The target is pantothenate synthetase from Maricaulis maris.

Target sequence: MITQQIPHATTISALRTRVRSWREDRLSVGFVPTMGALHDGHVSLVRLAKAQCDRVVASVFVNPKQFAPGEDLDAYPRTLIDDAEKLTDAKCDLIYLPTPEAMYPDGYSAGVTLKGPALGLESAIRPHFFDGVATVVTKLFNQVRPDMAFFGEKDYQQLLVIRQLVKDLDFPINVLAGETGRDRDGLALSSRNAYLDSDQRTRAGQLNLILKAFAAALSGGASTSDATATALAAASDAFDAVDYVEARCAATLAELGDGPIDRPVRVLAAVRLGSTRLIDNMAANPPA

Starting minibinder sequence: GLLSFFNYKEFRREPTEETKKYFKEQMERLKSMFKEIEELGENKDPELHKEHEDLSDKILYMILMYGFYEYLGDVLNLAVMARKLQ

Modelled complex:
Amino acid sequence: MITQQIPHATTISALRTRVRSWREDRLSVGFVPTMGALHDGHVSLVRLAKAQCDRVVASVFVNPKQFAPGEDLDAYPRTLIDDAEKLTDAKCDLIYLPTPEAMYPDGYSAGVTLKGPALGLESAIRPHFFDGVATVVTKLFNQVRPDMAFFGEKDYQQLLVIRQLVKDLDFPINVLAGETGRDRDGLALSSRNAYLDSDQRTRAGQLNLILKAFAAALSGGASTSDATATALAAASDAFDAVDYVEARCAATLAELGDGPIDRPVRVLAAVRLGSTRLIDNMAANPPA
Amino acid sequence: GLLSFFNYKEFRREPTEETKKYFKEQMERLKSMFKEIEELGENKDPELHKEHEDLSDKILYMILMYGFYEYLGDVLNLAVMARKLQ
Repeated sequence: MITQQIPHATTISALRTRVRSWREDRLSVGFVPTMGALHDGHVSLVRLAKAQCDRVVASVFVNPKQFAPGEDLDAYPRTLIDDAEKLTDAKCDLIYLPTPEAMYPDGYSAGVTLKGPALGLESAIRPHFFDGVATVVTKLFNQVRPDMAFFGEKDYQQLLVIRQLVKDLDFPINVLAGETGRDRDGLALSSRNAYLDSDQRTRAGQLNLILKAFAAALSGGASTSDATATALAAASDAFDAVDYVEARCAATLAELGDGPIDRPVRVLAAVRLGSTRLIDNMAANPPA
Repeated sequence: GLLSFFNYKEFRREPTEETKKYFKEQMERLKSMFKEIEELGENKDPELHKEHEDLSDKILYMILMYGFYEYLGDVLNLAVMARKLQ
């Protein structure tokens, strides 16, 4: 006899039945979509959602449309157990575990594409990634139908893609951002940090420092071309490779002209240490 | 491995009736072990917890490999509840 201590749904019908019951009780619904392998950053999003909404759904689904290399087979079942425990400890009201067949059945042919904030940056490295994100998030939003959805700022480009998606497709969903969870040296939390050896882990902390200096230079009146060149040189010195170091419009990720910034800006970087890729970003505001 | 899970058509195995019977037997074994863990109360048995955890991992692997997804939530419930009793 199994006690029902972890509320979960694996089908759209079961999910919608639970959410409908909450709506009949006039309860607000928050949604935290994840790809599993949860860390403190994900848990903080669930806690933020619990503070803002009466009920919180968290999904765990590794989306093949945005696919990255998977983990070792022996580790994957333990990752799911770990995720469920973390969500339960965070007081998540429902864990949604859609099957791959429920999300992408044979003959699935519809999709969503975006431009604007999806262009450049991560797309230069992963050219179909944000189409996969847009498609899976559209599906999840239609399945859960939340009042609010929560995404971390660590994946800032993704956050803006989701905000654009909601605006353009008229979703009645408020998209809220959670602050990036960080280690003591400022390194953004990521499941990929576990792959860093001790020397790489020390070097990884430089990314936060480089972005802070970049943001400070822009806020201090440096031209975008000069501040970017300095940040790129620092990143090239500290890391094995640099995929990008850029300053972009904070609201749209549009490219900036040269000169001092005159609007809120986001500084963003993606770098590599061995086979491990690190991303981070920060706000930079124009001088008063 | 994990790649076969993400590409279900290419790596998914079709279960035989024998595989289905074996899986159901392992599910019943997992439930029975959880009941034993509950009944021990303060008399914790680390070897029983390890055996339960190992069986949970194997059952989750079978769920992913053979598409037994209707059992996914149940196994996660048992595994997490067993950890909380440890």

All structures and binding effects described here are computed, not measured.

The first variant is L78V+M81H, in the binder's third helix. Leu78 rests against target Ile2, which Met81 only grazes. Predicted binding is weaker, and the starting design remains the incumbent, the best so far. The binder shifts, His81 meets target Ile6, and Val78 has no lasting partner. Shortening the leucine may cost a hydrophobic contact, but the effects of the two substitutions cannot be separated.

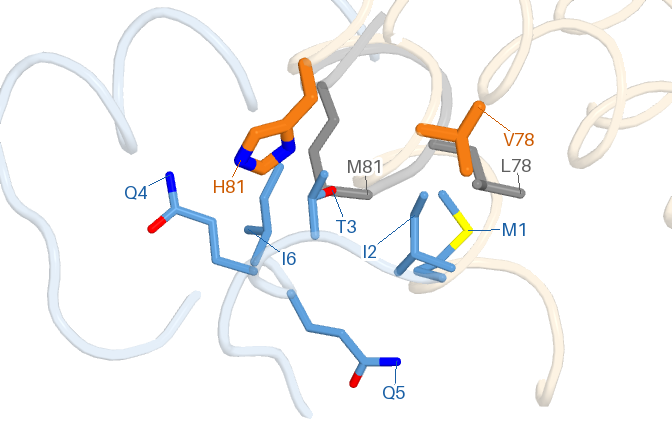
L78V+M81H beside target Met1 through Ile6, with old side chains in gray, new ones in orange and target residues in blue. The close-ups each come from a single predicted structure, whose polar contacts are dashed; a bond that most other predictions lack is treated as absent in the text.

R83A replaces a third-helix arginine that lies against target Ile81 and forms salt bridges with Asp82 and Glu85, though it also sits near the like charge of target Arg78. The substitution is computed to be unfavorable. Ala83 scarcely reaches Glu85, and binder Glu53 trades its salt bridge with Arg78 for a backbone hydrogen bond. The lost charge pairs and packing probably outweigh any relief from repulsion.

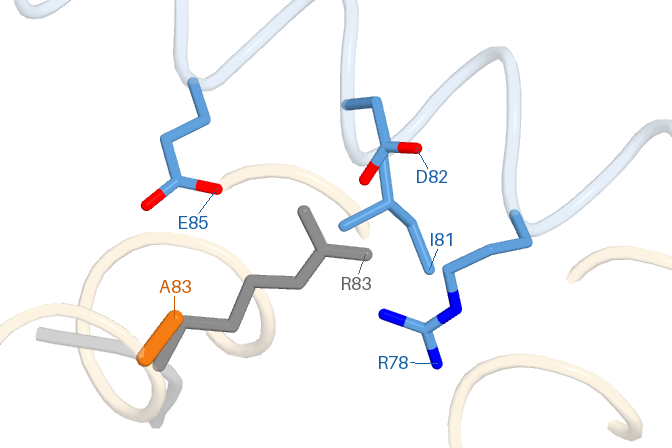
R83A with target Arg78, Ile81, Asp82 and Glu85.

M81N changes only the methionine that grazes target Ile2. Predicted affinity is about the same, so the incumbent stays. Asn81 hydrogen-bonds to the backbone of target Gln4, and binder Glu10 pairs with target Lys65. Such polar contacts may do little more than replace interactions with water.

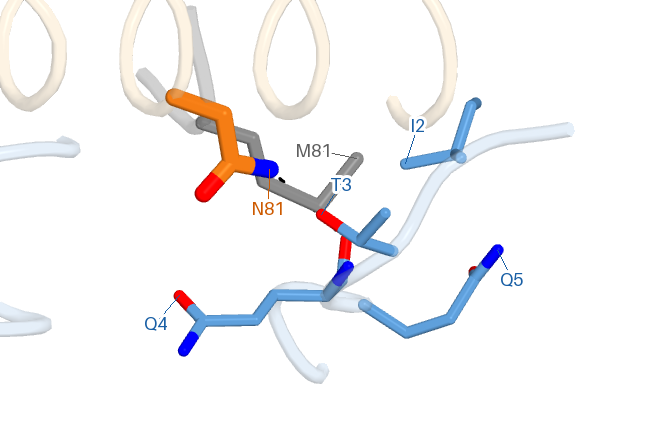
M81N near target Ile2, Thr3, Gln4 and Gln5.

A79Y puts an aromatic ring where a third-helix alanine touches target Ile81. Predicted affinity falls sharply. The binder can no longer be placed reliably on the target, so there are no new contacts to interpret. A likely explanation is that the helix lies too close to Ile81 to accommodate much more than a methyl group.

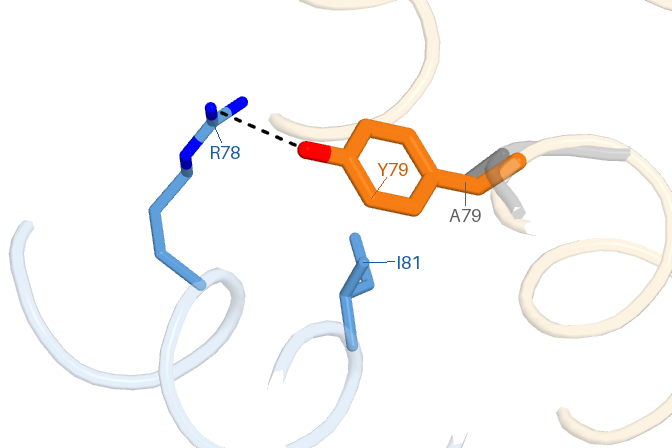
A79Y with target Arg78 and Ile81.

In Y69N, the residue replaced is a third-helix tyrosine lying against target Thr99 and Pro100. This is predicted to weaken binding. Asn69 keeps the Thr99 contact and hydrogen-bonds to target Glu101, but loses Pro100. Aromatic rings pack well against proline, and neither the new bond nor contacts gained elsewhere seem to repay that loss.

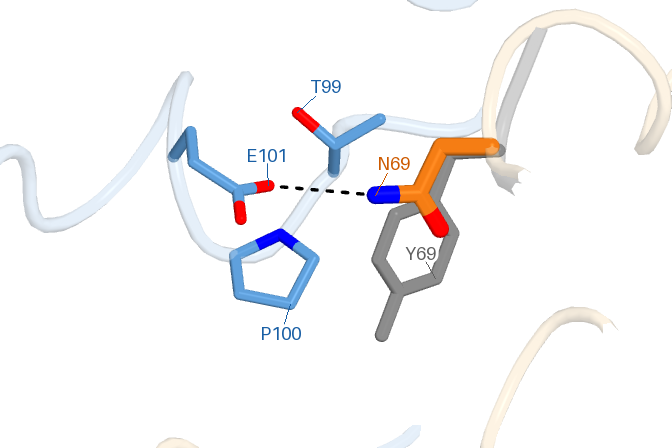
Y69N beside target Thr99, Pro100 and Glu101.

Y8G removes the side chain of a binder loop tyrosine that also touches target Pro100. Predicted binding is essentially unchanged, and the variant is not kept. Gly8 makes no stable contact, and the binder shifts, separating its Lys9 from target Asp106 and its Tyr61 from target Leu73. The contacts do not explain why these losses are tolerated.

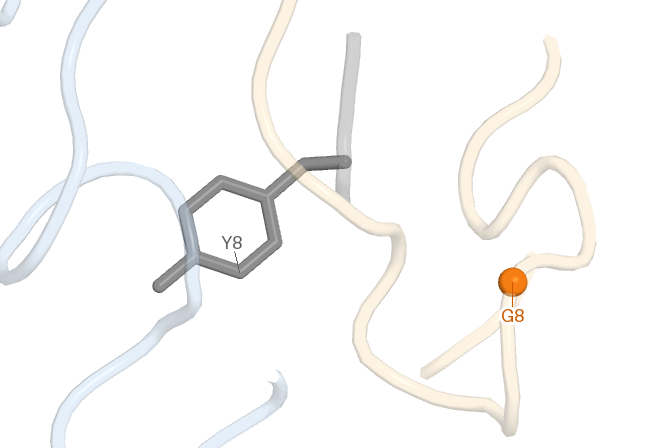
Y8G, with the old binder overlaid on the new pose and no target residue near enough to draw.

Y8W exchanges that same tyrosine on target Pro100 for tryptophan. Predicted affinity rises, and this variant becomes the incumbent. Trp8 spans target Pro100 and Glu101, while binder Leu72 gains contact with target Thr10 and binder Leu76 with target Leu97. Since the tyrosine was dispensable, the broader indole may supply useful packing that the smaller ring could not.

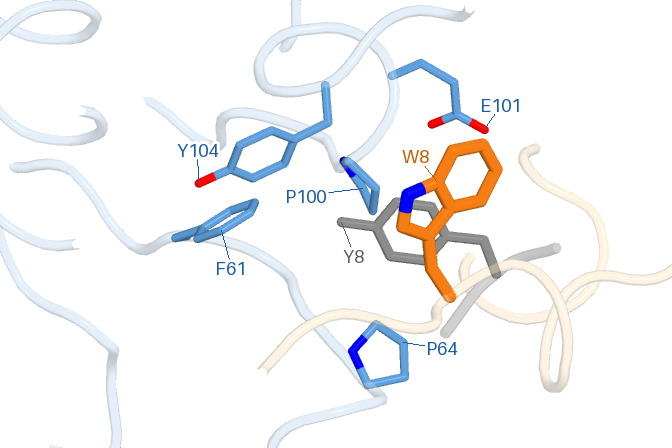
Y8W among target Phe61, Pro64, Pro100, Glu101 and Tyr104.

With Trp8 in place, L64F alters a second-helix leucine that contacts target Val62 and Tyr76. Predicted binding is weaker than the incumbent's. Phe64 keeps Val62 and exchanges Tyr76 for target Phe67 and Leu80. The binder moves, making new contacts with target Pro64 but giving up those that arrived with Y8W. The cost may lie in this repositioning more than in the ring itself.

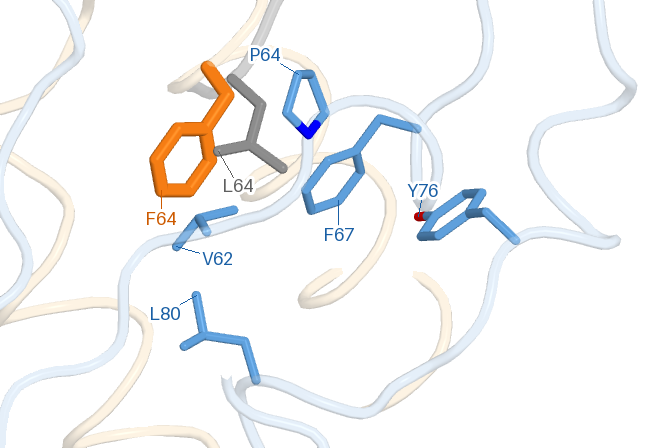
L64F with target Val62, Pro64, Phe67, Tyr76 and Leu80.

D57V+L64Y changes two positions in the second helix. Asp57 touches target Pro77 and forms a salt bridge with Arg78, while Leu64 sits against target Val62 and Tyr76. The pair is computed to be favorable, and both substitutions join Y8W in the incumbent. Val57 lies against target Asp74, Pro77 and Arg78, and Tyr64 against target Val62, Phe67 and Leu80. Nonpolar packing by valine may compensate for the salt bridge. Tyr64 has the same partners as the unfavorable Phe64, so the difference could come from the valine, the hydroxyl group or their combination. Neither substitution is tested alone.

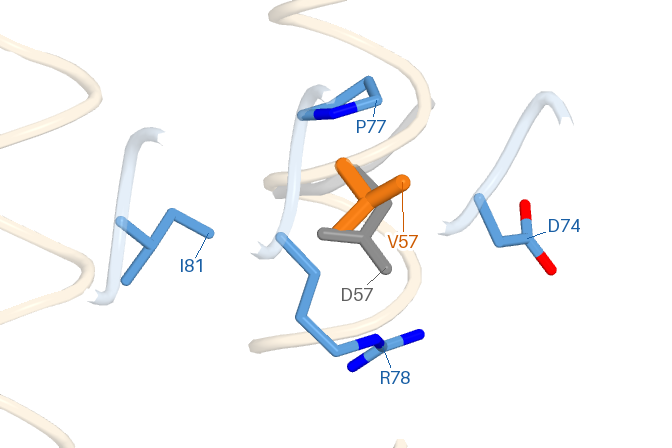
D57V beside target Asp74, Pro77, Arg78 and Ile81.

N77T acts on a third-helix asparagine that touches target Gln5 and Ile6 and hydrogen-bonds to the Ile6 backbone. The substitution is predicted to strengthen binding and is carried forward. Thr77 preserves the backbone bond and the Gln5 contact, and binder Asp74 gains a hydrogen bond to Gln5, although some packing is lost elsewhere. Threonine's shorter reach may seat the helix better against this target loop.

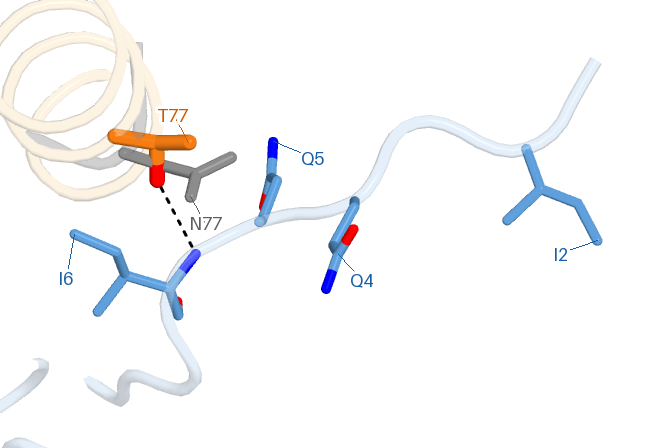
N77T with target Ile2, Gln4, Gln5 and Ile6.

R13K swaps one positive residue for another at a binder loop position with no lasting target contact. Predicted affinity holds about level, and the incumbent keeps arginine. Lys13 finds no steady partner either, which probably explains the indifference.

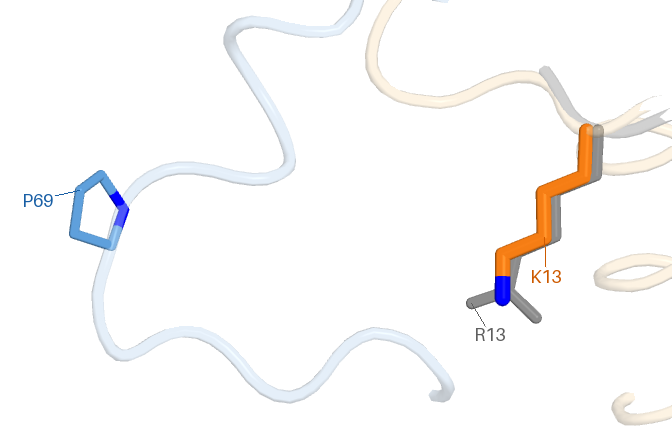
R13K in the vicinity of target Pro69.

A79M returns to the alanine facing target Ile81, this time with a flexible side chain. Predicted affinity falls. Met79 still touches Ile81, but binder Arg83 loses its packing there, and binder Val80 parts from target Ile6. As with tyrosine, bulk seems to crowd this spot, though methionine's flexibility may soften the penalty.

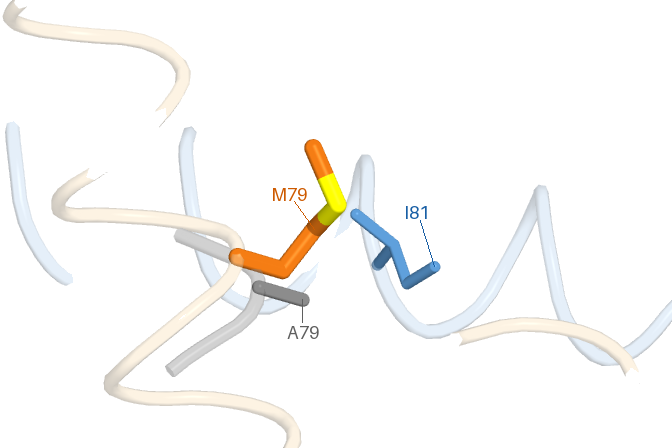
A79M next to target Ile81.

V80R introduces a charge where a third-helix valine nestles among target Ile6, Ala84 and Glu85. The change is computed to be unfavorable. Arg80 runs along target Glu85 and Thr88 to form a salt bridge with Asp89, leaving Ile6 and Ala84 behind. Binder Lys84 already pairs with Asp89, so another bridge is probably poor compensation for the hydrophobic fit.

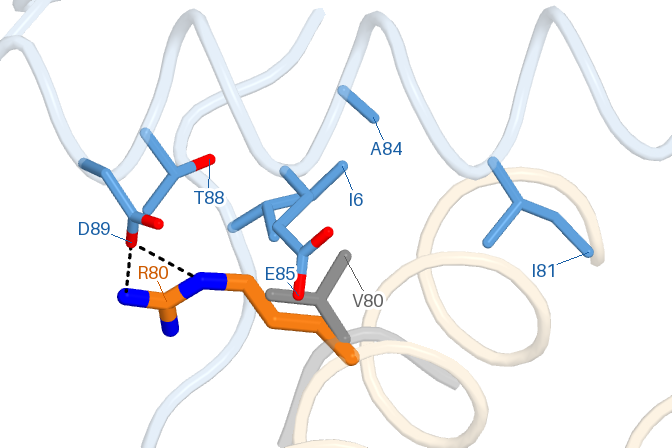
V80R with target Ile6, Ala84, Glu85, Thr88 and Asp89.

L2V shortens a binder loop leucine that only brushes target Met35 and Phe129. There is no appreciable change in predicted binding, and the incumbent stands. Val2 instead skims target Asp131, Gly132 and Thr135, suggesting that neither side chain is engaged enough to matter.

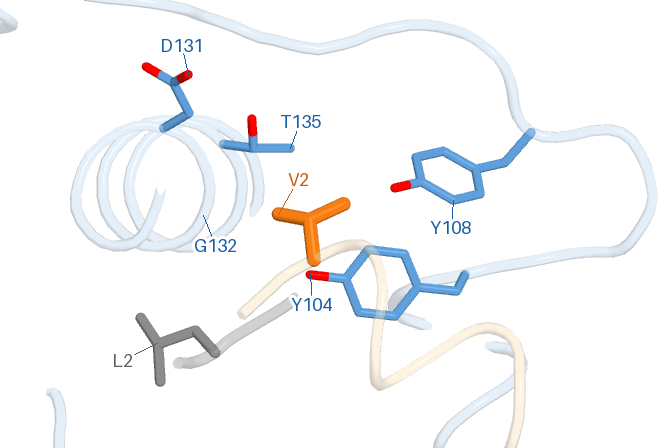
L2V near target Asp131, Gly132 and Thr135, with the old binder overlaid on the new pose.

The best design overall is Y8W+D57V+L64Y+N77T. Its predicted binding is far stronger than that of the start, and its interface is modelled with confidence.

Final sequence: GLLSFFNWKEFRREPTEETKKYFKEQMERLKSMFKEIEELGENKDPELHKEHEDLSVKILYMIYMYGFYEYLGDVLTLAVMARKLQ

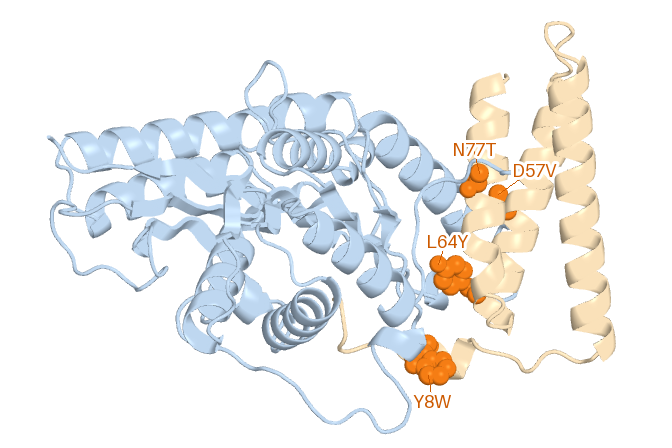
The whole final complex, with the target in pale blue, the binder in pale orange and the side chains of Y8W+D57V+L64Y+N77T as orange spheres.

For this target, the predictions favor a close nonpolar fit around its Pro77, Leu80, Ile81 and Ala84, supplied by binder Val57, Leu60, Leu76, Ala79 and Val80. Binder position 79 does best small and position 80 compact and hydrophobic. Binder Tyr64 extends the patch to target Val62 and Phe67, but is supported only together with Val57. Target Pro100 is best served by aromatic rings, tryptophan at binder position 8 and tyrosine at 69.

Among polar contacts, the predictions favor binder Thr77 bonded to the backbone of target Ile6, and binder Arg83 paired with target Asp82 and Glu85. They argue against bulk at binder position 79, phenylalanine alone at 64, the L78V+M81H pair, removing the arginine at 83, and trading packing at 69 or 80 for a new hydrogen bond or salt bridge.